The target was the gp53-like C-terminal domain-containing putative tail fiber protein of Megamonas, possibly a single domain of it: MVCYRLLISLGNSKLNEIKYNKYGYYCEFPNGLLIQWGRGKCYEYQRYPIPFTTAVSPVVSGGGKGASMVDIGSFSANGFSAHLSDGYGQHDSFYWIAIGY

The starting design was a 94-residue minibinder: DKEKEEEILRILLEEQLEILETLAEITGVDTELIIIQEEDGKITNITLKFDNKKKEIIVTLATTGKNPKSKRKRFKAKKENYEEIVDFVMDFVQ

Structure prediction before any mutation:
Amino acid sequence: MVCYRLLISLGNSKLNEIKYNKYGYYCEFPNGLLIQWGRGKCYEYQRYPIPFTTAVSPVVSGGGKGASMVDIGSFSANGFSAHLSDGYGQHDSFYWIAIGY
Amino acid sequence: DKEKEEEILRILLEEQLEILETLAEITGVDTELIIIQEEDGKITNITLKFDNKKKEIIVTLATTGKNPKSKRKRFKAKKENYEEIVDFVMDFVQ
């Protein structure tokens, strides 16, 4: 059985534990900052692993292809929807990161 | 079984690599992410560090146990290099 534990440090600060659930990854920092990220499917509502206190719009990425069209359909404290396409076809999925409190 | 475990790690790495560069850009500081793999008492540290000055990803790999080993390699922080980074990690952990 293989187990994974994930840690993150910003600017050579102390390591903070990355937690995760079926919706993605999240890290709560000592100053109250909350960073969440993961992989989502186009045209499907993506829940944030845990809710933010206010509505947060994510940054999304199509995974290394050239110019991509990004359309954030909706966002809230609880999640968002988006889709991406490129000049050769439409992506099935995307990567996202959301930063807030 | 083994093929499933490889796929899980590949997906995990891809997800962290995609975020590493973006997070470094947003925060303006170097970002370091460590994936600690534990299998039957063997601990493998997979460290991904974004060097913001050089725009490079530094991959540091180390295992514990009876036959400890380590490797370290720098890659340009470009999305076309992510597959090479994943392969470098997978070759080490296998």
């Amino acid at each position: 059985m293989v187990c994974y534990r994930l840690l993150i440090s910003l600017g050579n600060s102390k390591l903070n534990e990355i937690k995760y659930n079926k919706y993605g990854y999240y890290c709560e920092f000592p100053n109250g900052l909350l960073i969440q990220w993961g992989r989502g499917k186009c045209y499907e509502y993506q829940r944030y692993p845990i809710p933010f206190t206010t509505a947060v719009s994510p940054v999304v990425s199509g995974g290394g292809k050239g110019a991509s069209m990004v359309d954030i359909g909706s966002f809230s404290a609880n999640g968002f929807s988006a889709h991406l396409s490129d000049g050769y076809g439409q992506h099935d999925s995307f990567y996202w990161i959301a930063i807030g409190y | 079984d083994k093929e499933k475990e490889e796929e899980i790690l590949r997906i995990l790495l891809e997800e962290q690599l995609e975020i590493l560069e973006t997070l470094a850009e947003i925060t303006g500081v170097d970002t370091e992410l460590i994936i600690i793999q534990e299998e039957d008492g063997k601990i493998t540290n997979i460290t991904l560090k974004f060097d913001n000055k050089k725009k490079e990803i530094i991959v540091t790999l180390a295992t514990t146990g009876k036959n400890p080993k380590s490797k370290r390699k720098r890659f340009k922080a470009k999305k076309e290099n992510y597959e090479e980074i994943v392969d470098f990690v997978m070759d080490f952990v296998q």

The site was made up mostly of β-strands. The binder's first strand paired through backbone hydrogen bonds with target Cys3, Arg5, Leu7 and Ser9, while its first helix lay across an aromatic and aliphatic surface that included target Tyr4, Tyr25, Trp37, Tyr95 and Ile97. All structures and binding effects described here were predicted, and none was measured. Each variant was made from, and compared with, the best design so far, called the template.

E15D+I34V was predicted to improve binding and became the template. In the helix, binder Asp15 kept the hydrogen bond to target Tyr25 and added a salt bridge to target Arg39. In the strand, binder Val34 touched target Leu15 as isoleucine had. The new charge pair may have helped, but neither edit was tested alone.

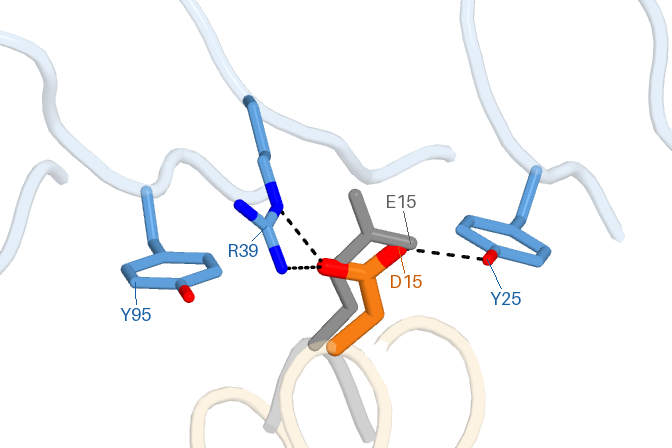
E15D, with the old side chain in gray, the new one in orange, and target Tyr25, Arg39 and Tyr95 in blue. Each close-up shows one of several predicted models, with close polar atoms joined by dashes; only those that persist from model to model count as bonds in the text.

Q16P+V29I+D40S underperformed badly in silico. Binder Gln16 had rested on target Leu6 and hydrogen-bonded to target Trp37, whereas proline made no lasting contact, and the neighbouring bond to target Tyr25 also disappeared. Proline lacks an amide hydrogen and may have distorted this helical turn. The two loop edits changed little beyond a lost contact with target Gly11.

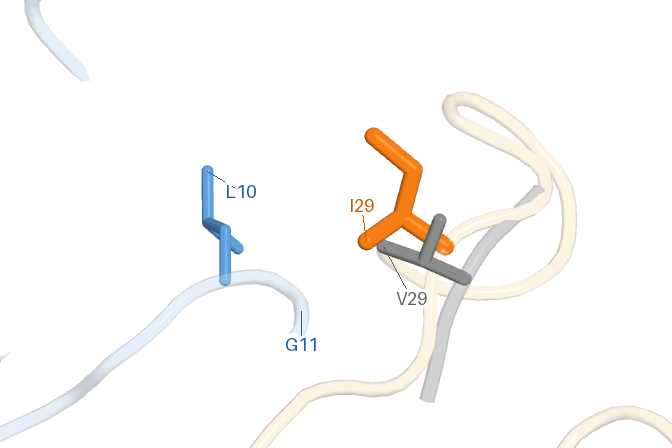
V29I beside target Leu10 and Gly11.

E14T+Q16R+V34M was predicted to bind far worse. Binder Thr14 could not keep glutamate's salt bridge to target Arg39, and binder Arg16 lost the hydrogen bond to target Trp37. The longer Met34 of the binder reached target Leu7, apparently without compensating.

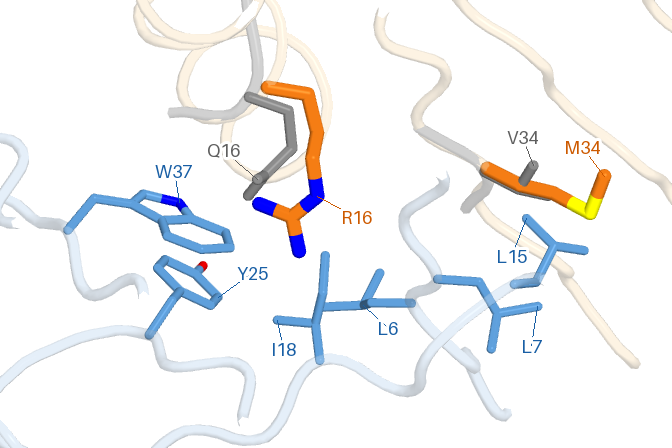
V34M and Q16R with target Leu6, Leu7, Leu15 and Trp37.

L9I+I19V+L23R was predicted to impair binding severely. The binder could not be placed reliably, so its new contacts were unknown. Binder Leu23 had lain against target Ile35 and Ile97, and forcing a charge into that nonpolar patch was a plausible cause.

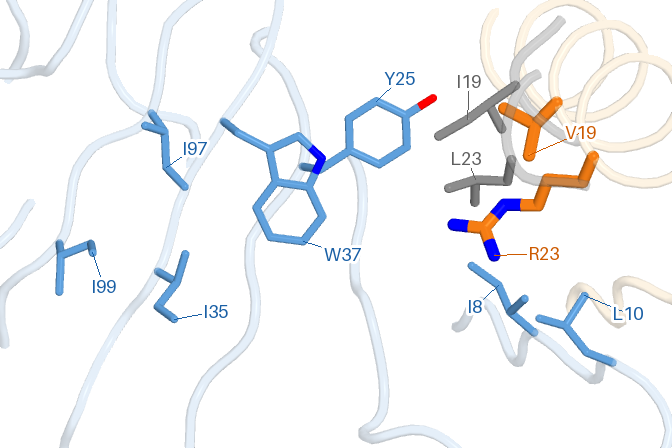
L23R and I19V with target Ile35, Trp37 and Ile97.

With I11D+D15E+E39K, the design underperformed in silico. Binder Glu15 still bonded to target Tyr25 but touched target Arg39 without a salt bridge, and binder Ile8 left target Tyr4. The other two edited positions kept their contacts, although their altered charges could also have mattered.

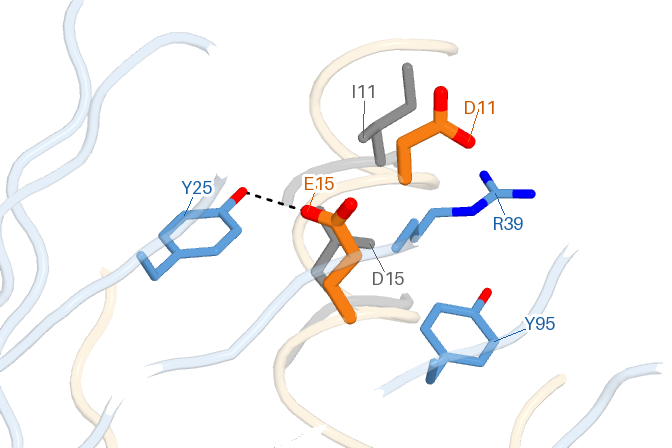
D15E and I11D near target Tyr25, Arg39 and Tyr95.

I19P+E32Q+Q37R outperformed the template in silico, and all three edits were carried forward. Binder Pro19 stayed on target Trp37 and exchanged target Ile97 for Tyr95, while adjacent binder Glu18 gained a hydrogen bond to target Ser61. Both strand edits preserved the existing contacts. Proline is usually costly within a helix, but here its compact ring may have suited the two aromatic side chains and let the helix settle differently.

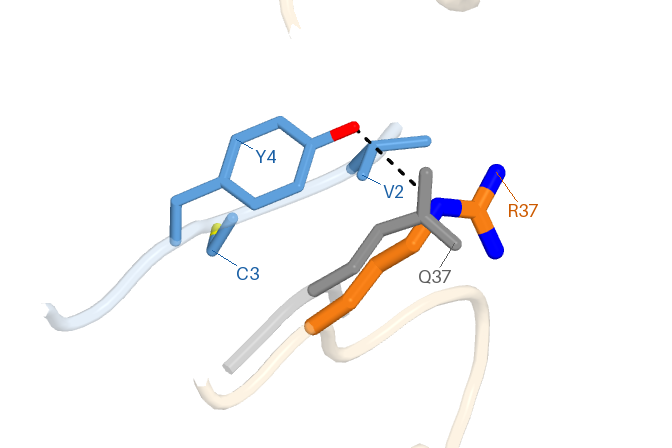
Q37R alongside target Val2, Cys3 and Tyr4.

D15E+V29E+T31V was predicted to bind better and became the next template. Binder Glu15 and Glu29 kept their predecessors' contacts, and binder Val31 retained target Ile8 but left Leu10. Elsewhere, binder Gln16 gained a hydrogen bond to target Tyr25, and binder Thr27 met target Leu10. Replacing a hydroxyl with a methyl beside target Ile8 may have helped, though the contributions could not be separated.

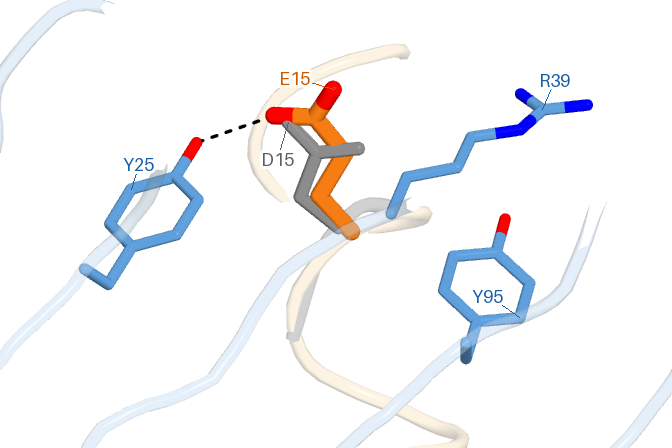
D15E with target Tyr25, Arg39 and Tyr95.

For E18Q+V31S, predicted binding was far worse. Binder Gln18 kept the hydrogen bond to target Ser61 but lost glutamate's charge and its bond to the backbone of target Gly62. Binder Ser31, small and polar, no longer reached target Ile8. Either change could have been responsible.

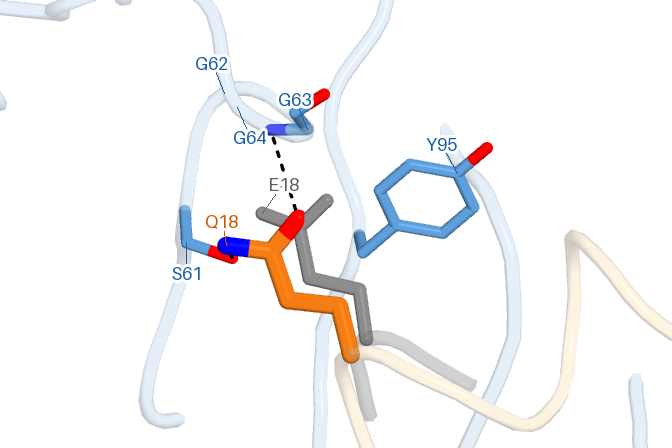
E18Q near target Ser61, Gly62 and Tyr95.

T27Y+L33W+K79D was predicted to impair binding. The larger rings found little new surface: binder Tyr27 met target Leu10 as threonine had, and binder Trp33 only grazed the target. In the second helix, binder Asp79 lost lysine's faint contact with target Ser61 and Gly62. Packing against target Tyr4 and Ile8 also thinned, suggesting a shift of the first helix.

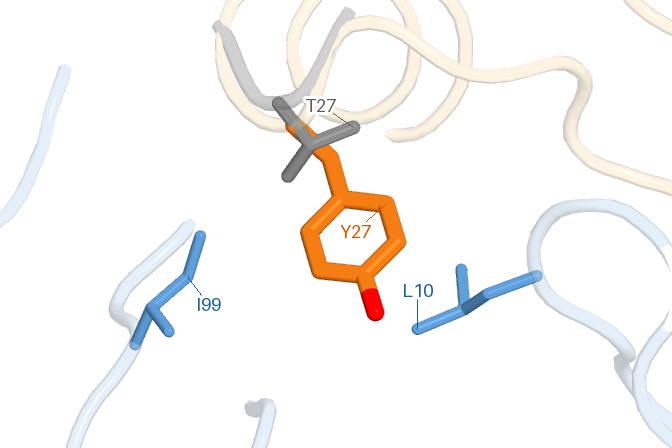
T27Y beside target Leu10 and Ile99.

T22V+Q32Y+V34Y underperformed by a wide margin in silico, and no dependable model of the complex emerged. In the template, binder Thr22 had touched target Val59 and Ile97, and binder Gln32 and Val34 had paired with the target strand. Two tyrosines might have crowded that pairing, but there were no reliable contacts to confirm it.

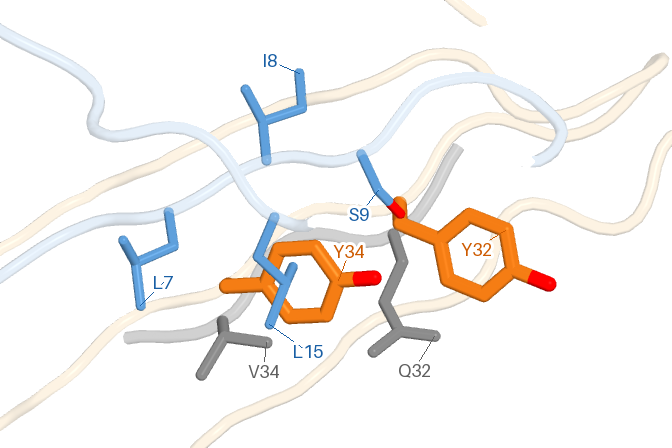
V34Y and Q32Y, superimposed on the template's pose, with target Leu7, Ser9 and Leu15.

The variant E14P+L23F+E38L was predicted to bind worse. Binder Phe23 occupied the same patch as leucine, binder Leu38 kept the backbone bond to target Cys3, and binder Pro14 remained peripheral. However, binder Ile26, Thr27 and Glu29 lost contacts with target Ile99 or Leu10, as though the larger ring or the added proline had displaced the end of the helix.

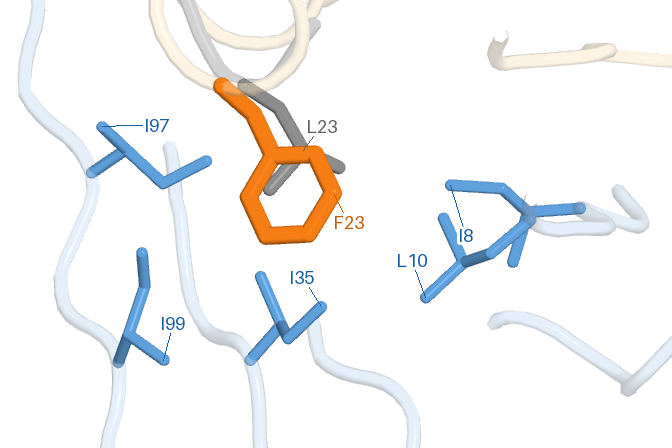
L23F among target Leu10, Ile35, Ile97 and Ile99.

Q16W+P19V+I26W was predicted to impair binding greatly. Both tryptophans touched more target residues, yet binder Trp16 gave up the hydrogen bonds to target Tyr25 and Trp37, and binder Val19 lost target Tyr95. Binder Leu12 and Glu15 also lost interactions with target Tyr25, so the added bulk seemed to come at the expense of the existing fit.

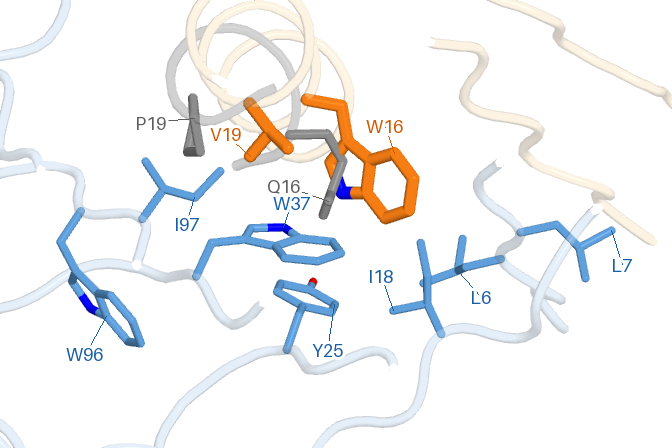
Q16W and P19V with target Leu6, Tyr25 and Trp37.

P19L+R37Q strongly underperformed in silico. Binder Gln37 made the same contacts as arginine. Binder Leu19, like the original isoleucine, lay on target Trp37 and Ile97 instead of reaching Tyr95, and binder Glu18 lost its bond to target Gly62. This suggested that proline helped to position this stretch of helix.

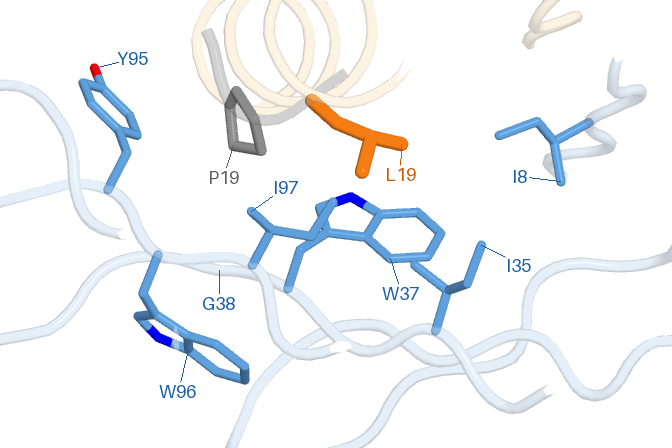
P19L among target Trp37, Tyr95 and Ile97.

With E15W+P19F+L23Y, the design was predicted to bind much worse. The three aromatic rings touched many target residues, with binder Phe19 extending to target Ile8 and Ile35. Yet binder positions 15 and 16 both lost their hydrogen bonds to target Tyr25, and broader nonpolar contact apparently could not replace the earlier arrangement.

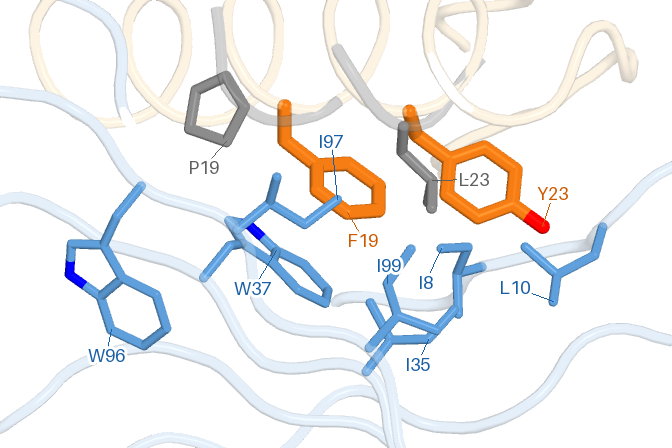
L23Y and P19F with target Ile8, Ile35, Trp37 and Ile97.

E15D+E18D left predicted binding about the same, and the template was retained. Binder Asp15 formed the salt bridge to target Arg39, while binder Gln16 lost its bond to target Tyr25. Binder Asp18 held target Ser61 but not Gly62. Gains and losses may have cancelled, or an acid at binder position 18 may have mattered more than that backbone bond.

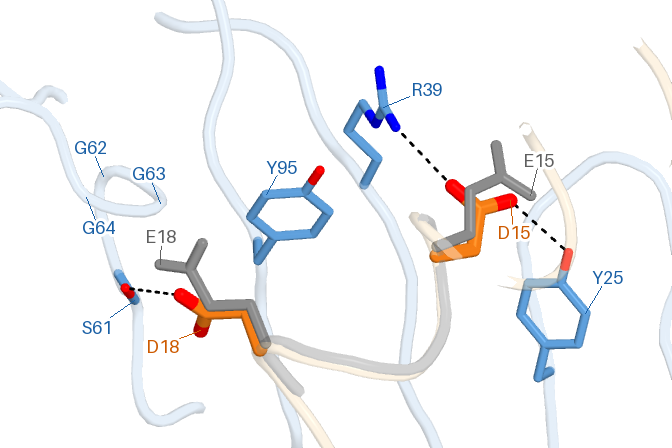
E15D and E18D with target Tyr25, Arg39, Ser61 and Gly62.

Q32E+V34I+R37Q performed on a par with the template in silico and was not adopted. These edits restored three starting residues in the strand without altering their contacts. The result strengthened the inference that binder position 19, more than the accompanying strand edits, lay behind the gain with I19P and the loss with P19L.

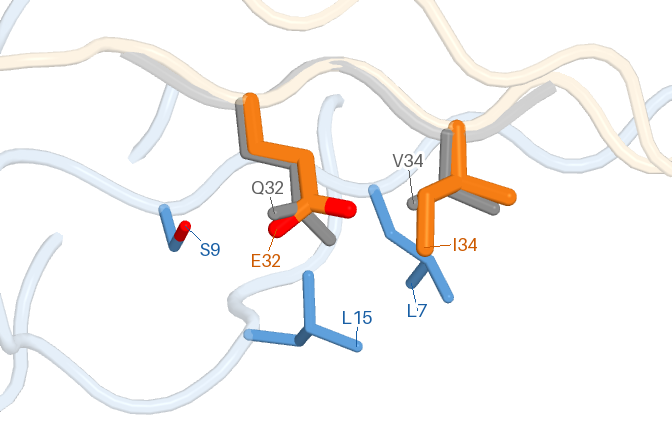
V34I and Q32E alongside target Leu7, Ser9 and Leu15.

Q16M+R37I+E38Y made no clear difference to predicted binding, so the template stood. Binder Met16 replaced glutamine's hydrogen bonds with packing against target Ile18, Tyr25 and Trp37. Binder Ile37 lost the hydrogen bond to target Tyr4, while binder Tyr38 kept the backbone pairing and added contact with target Cys3. A flexible side chain of similar size thus seemed able to stand in for binder Gln16.

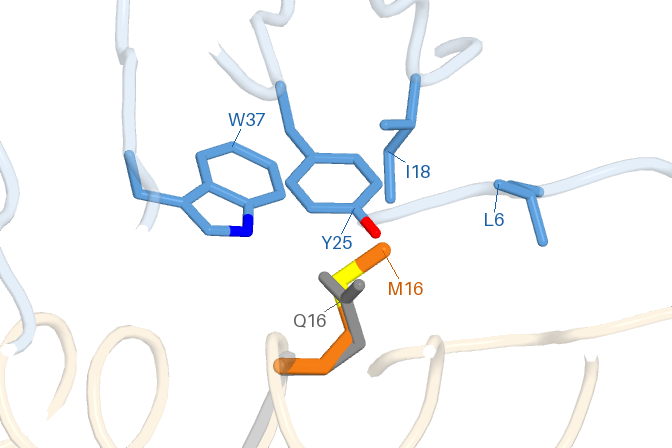
Q16M among target Leu6, Ile18, Tyr25 and Trp37.

P19Y+L20F+K79Y was predicted to bind far worse. Binder Tyr19 gained a hydrogen bond to the backbone of target Gly38, binder Phe20 kept leucine's partners, and binder Tyr79 merely brushed the target. Further along, binder Leu12 left target Leu6 and Tyr25, and binder Glu15 lost its hydrogen bond, consistent with larger rings prying the helix away.

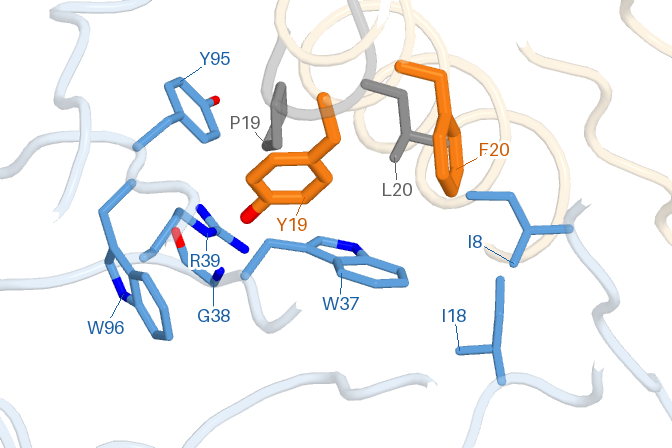
P19Y and L20F with target Ile8, Trp37, Gly38 and Tyr95.

E18I+L20W+E29M underperformed heavily in silico. Binder Ile18 had no polar side-chain group to offer target Ser61 or Gly62. Binder Trp20 spread onto target Ile35 and Ile97, binder Ile26 moved from target Ile99 to Val59, and binder Met29 lost target Gly11. Both the missing acid and the extra bulk were plausible causes.

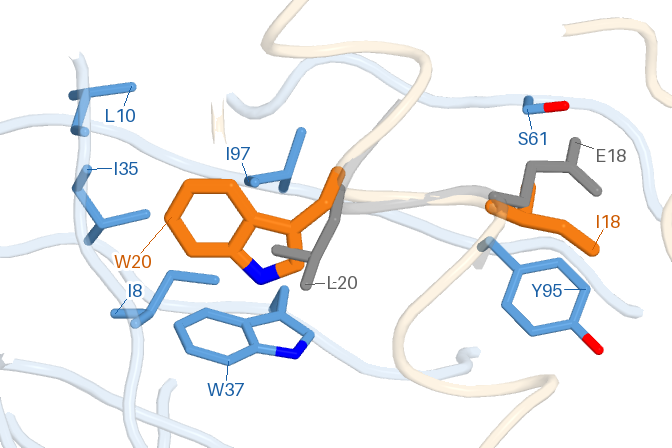
L20W and E18I with target Ile35, Trp37, Ser61 and Tyr95.

The best design overall was the template produced by D15E+V29E+T31V. Because binder position 15 had returned to glutamate, it differed from the start by I19P+V29E+T31V+E32Q+I34V+Q37R. It was predicted to bind far better than the starting design, and its interface was modelled with confidence.

Its sequence was: DKEKEEEILRILLEEQLEPLETLAEITGEDVQLVIIREEDGKITNITLKFDNKKKEIIVTLATTGKNPKSKRKRFKAKKENYEEIVDFVMDFVQ

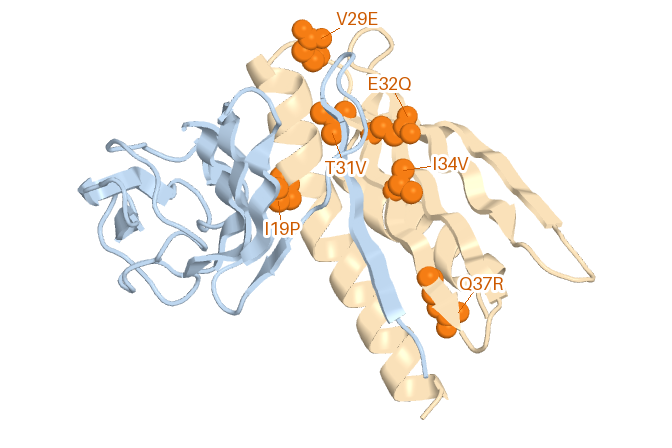
The final complex, with the target in pale blue, the binder in pale orange, and side chains that differ from the start as orange spheres.

Taken together, the predictions favored a binder that paired a strand with target Cys3 to Ser9 and laid a closely fitting helix over the adjoining hydrophobic surface. The strand relied largely on backbone bonds and accepted several substitutions at binder positions 32, 34, 37 and 38. In the helix, the favored residues were leucines at 12, 20 and 23, glutamate or aspartate at 15 facing target Tyr25, glutamine or methionine at 16, an acid at 18 facing target Ser61, and proline at 19 against target Trp37 and Tyr95. Valine at binder position 31 appeared to suit target Ile8.

The predictions disfavored variants with large aromatic rings at binder positions 16, 19, 20 or 23, arginine at 16 or 23, proline at 14 or 16, a neutral residue at 18, or tyrosines at both 32 and 34. Since edits always came in groups, these preferences remained inferences. The most consistent pattern was that side chains of modest size, which preserved the seating of the helix, were predicted to bind better than larger ones that touched more of the target.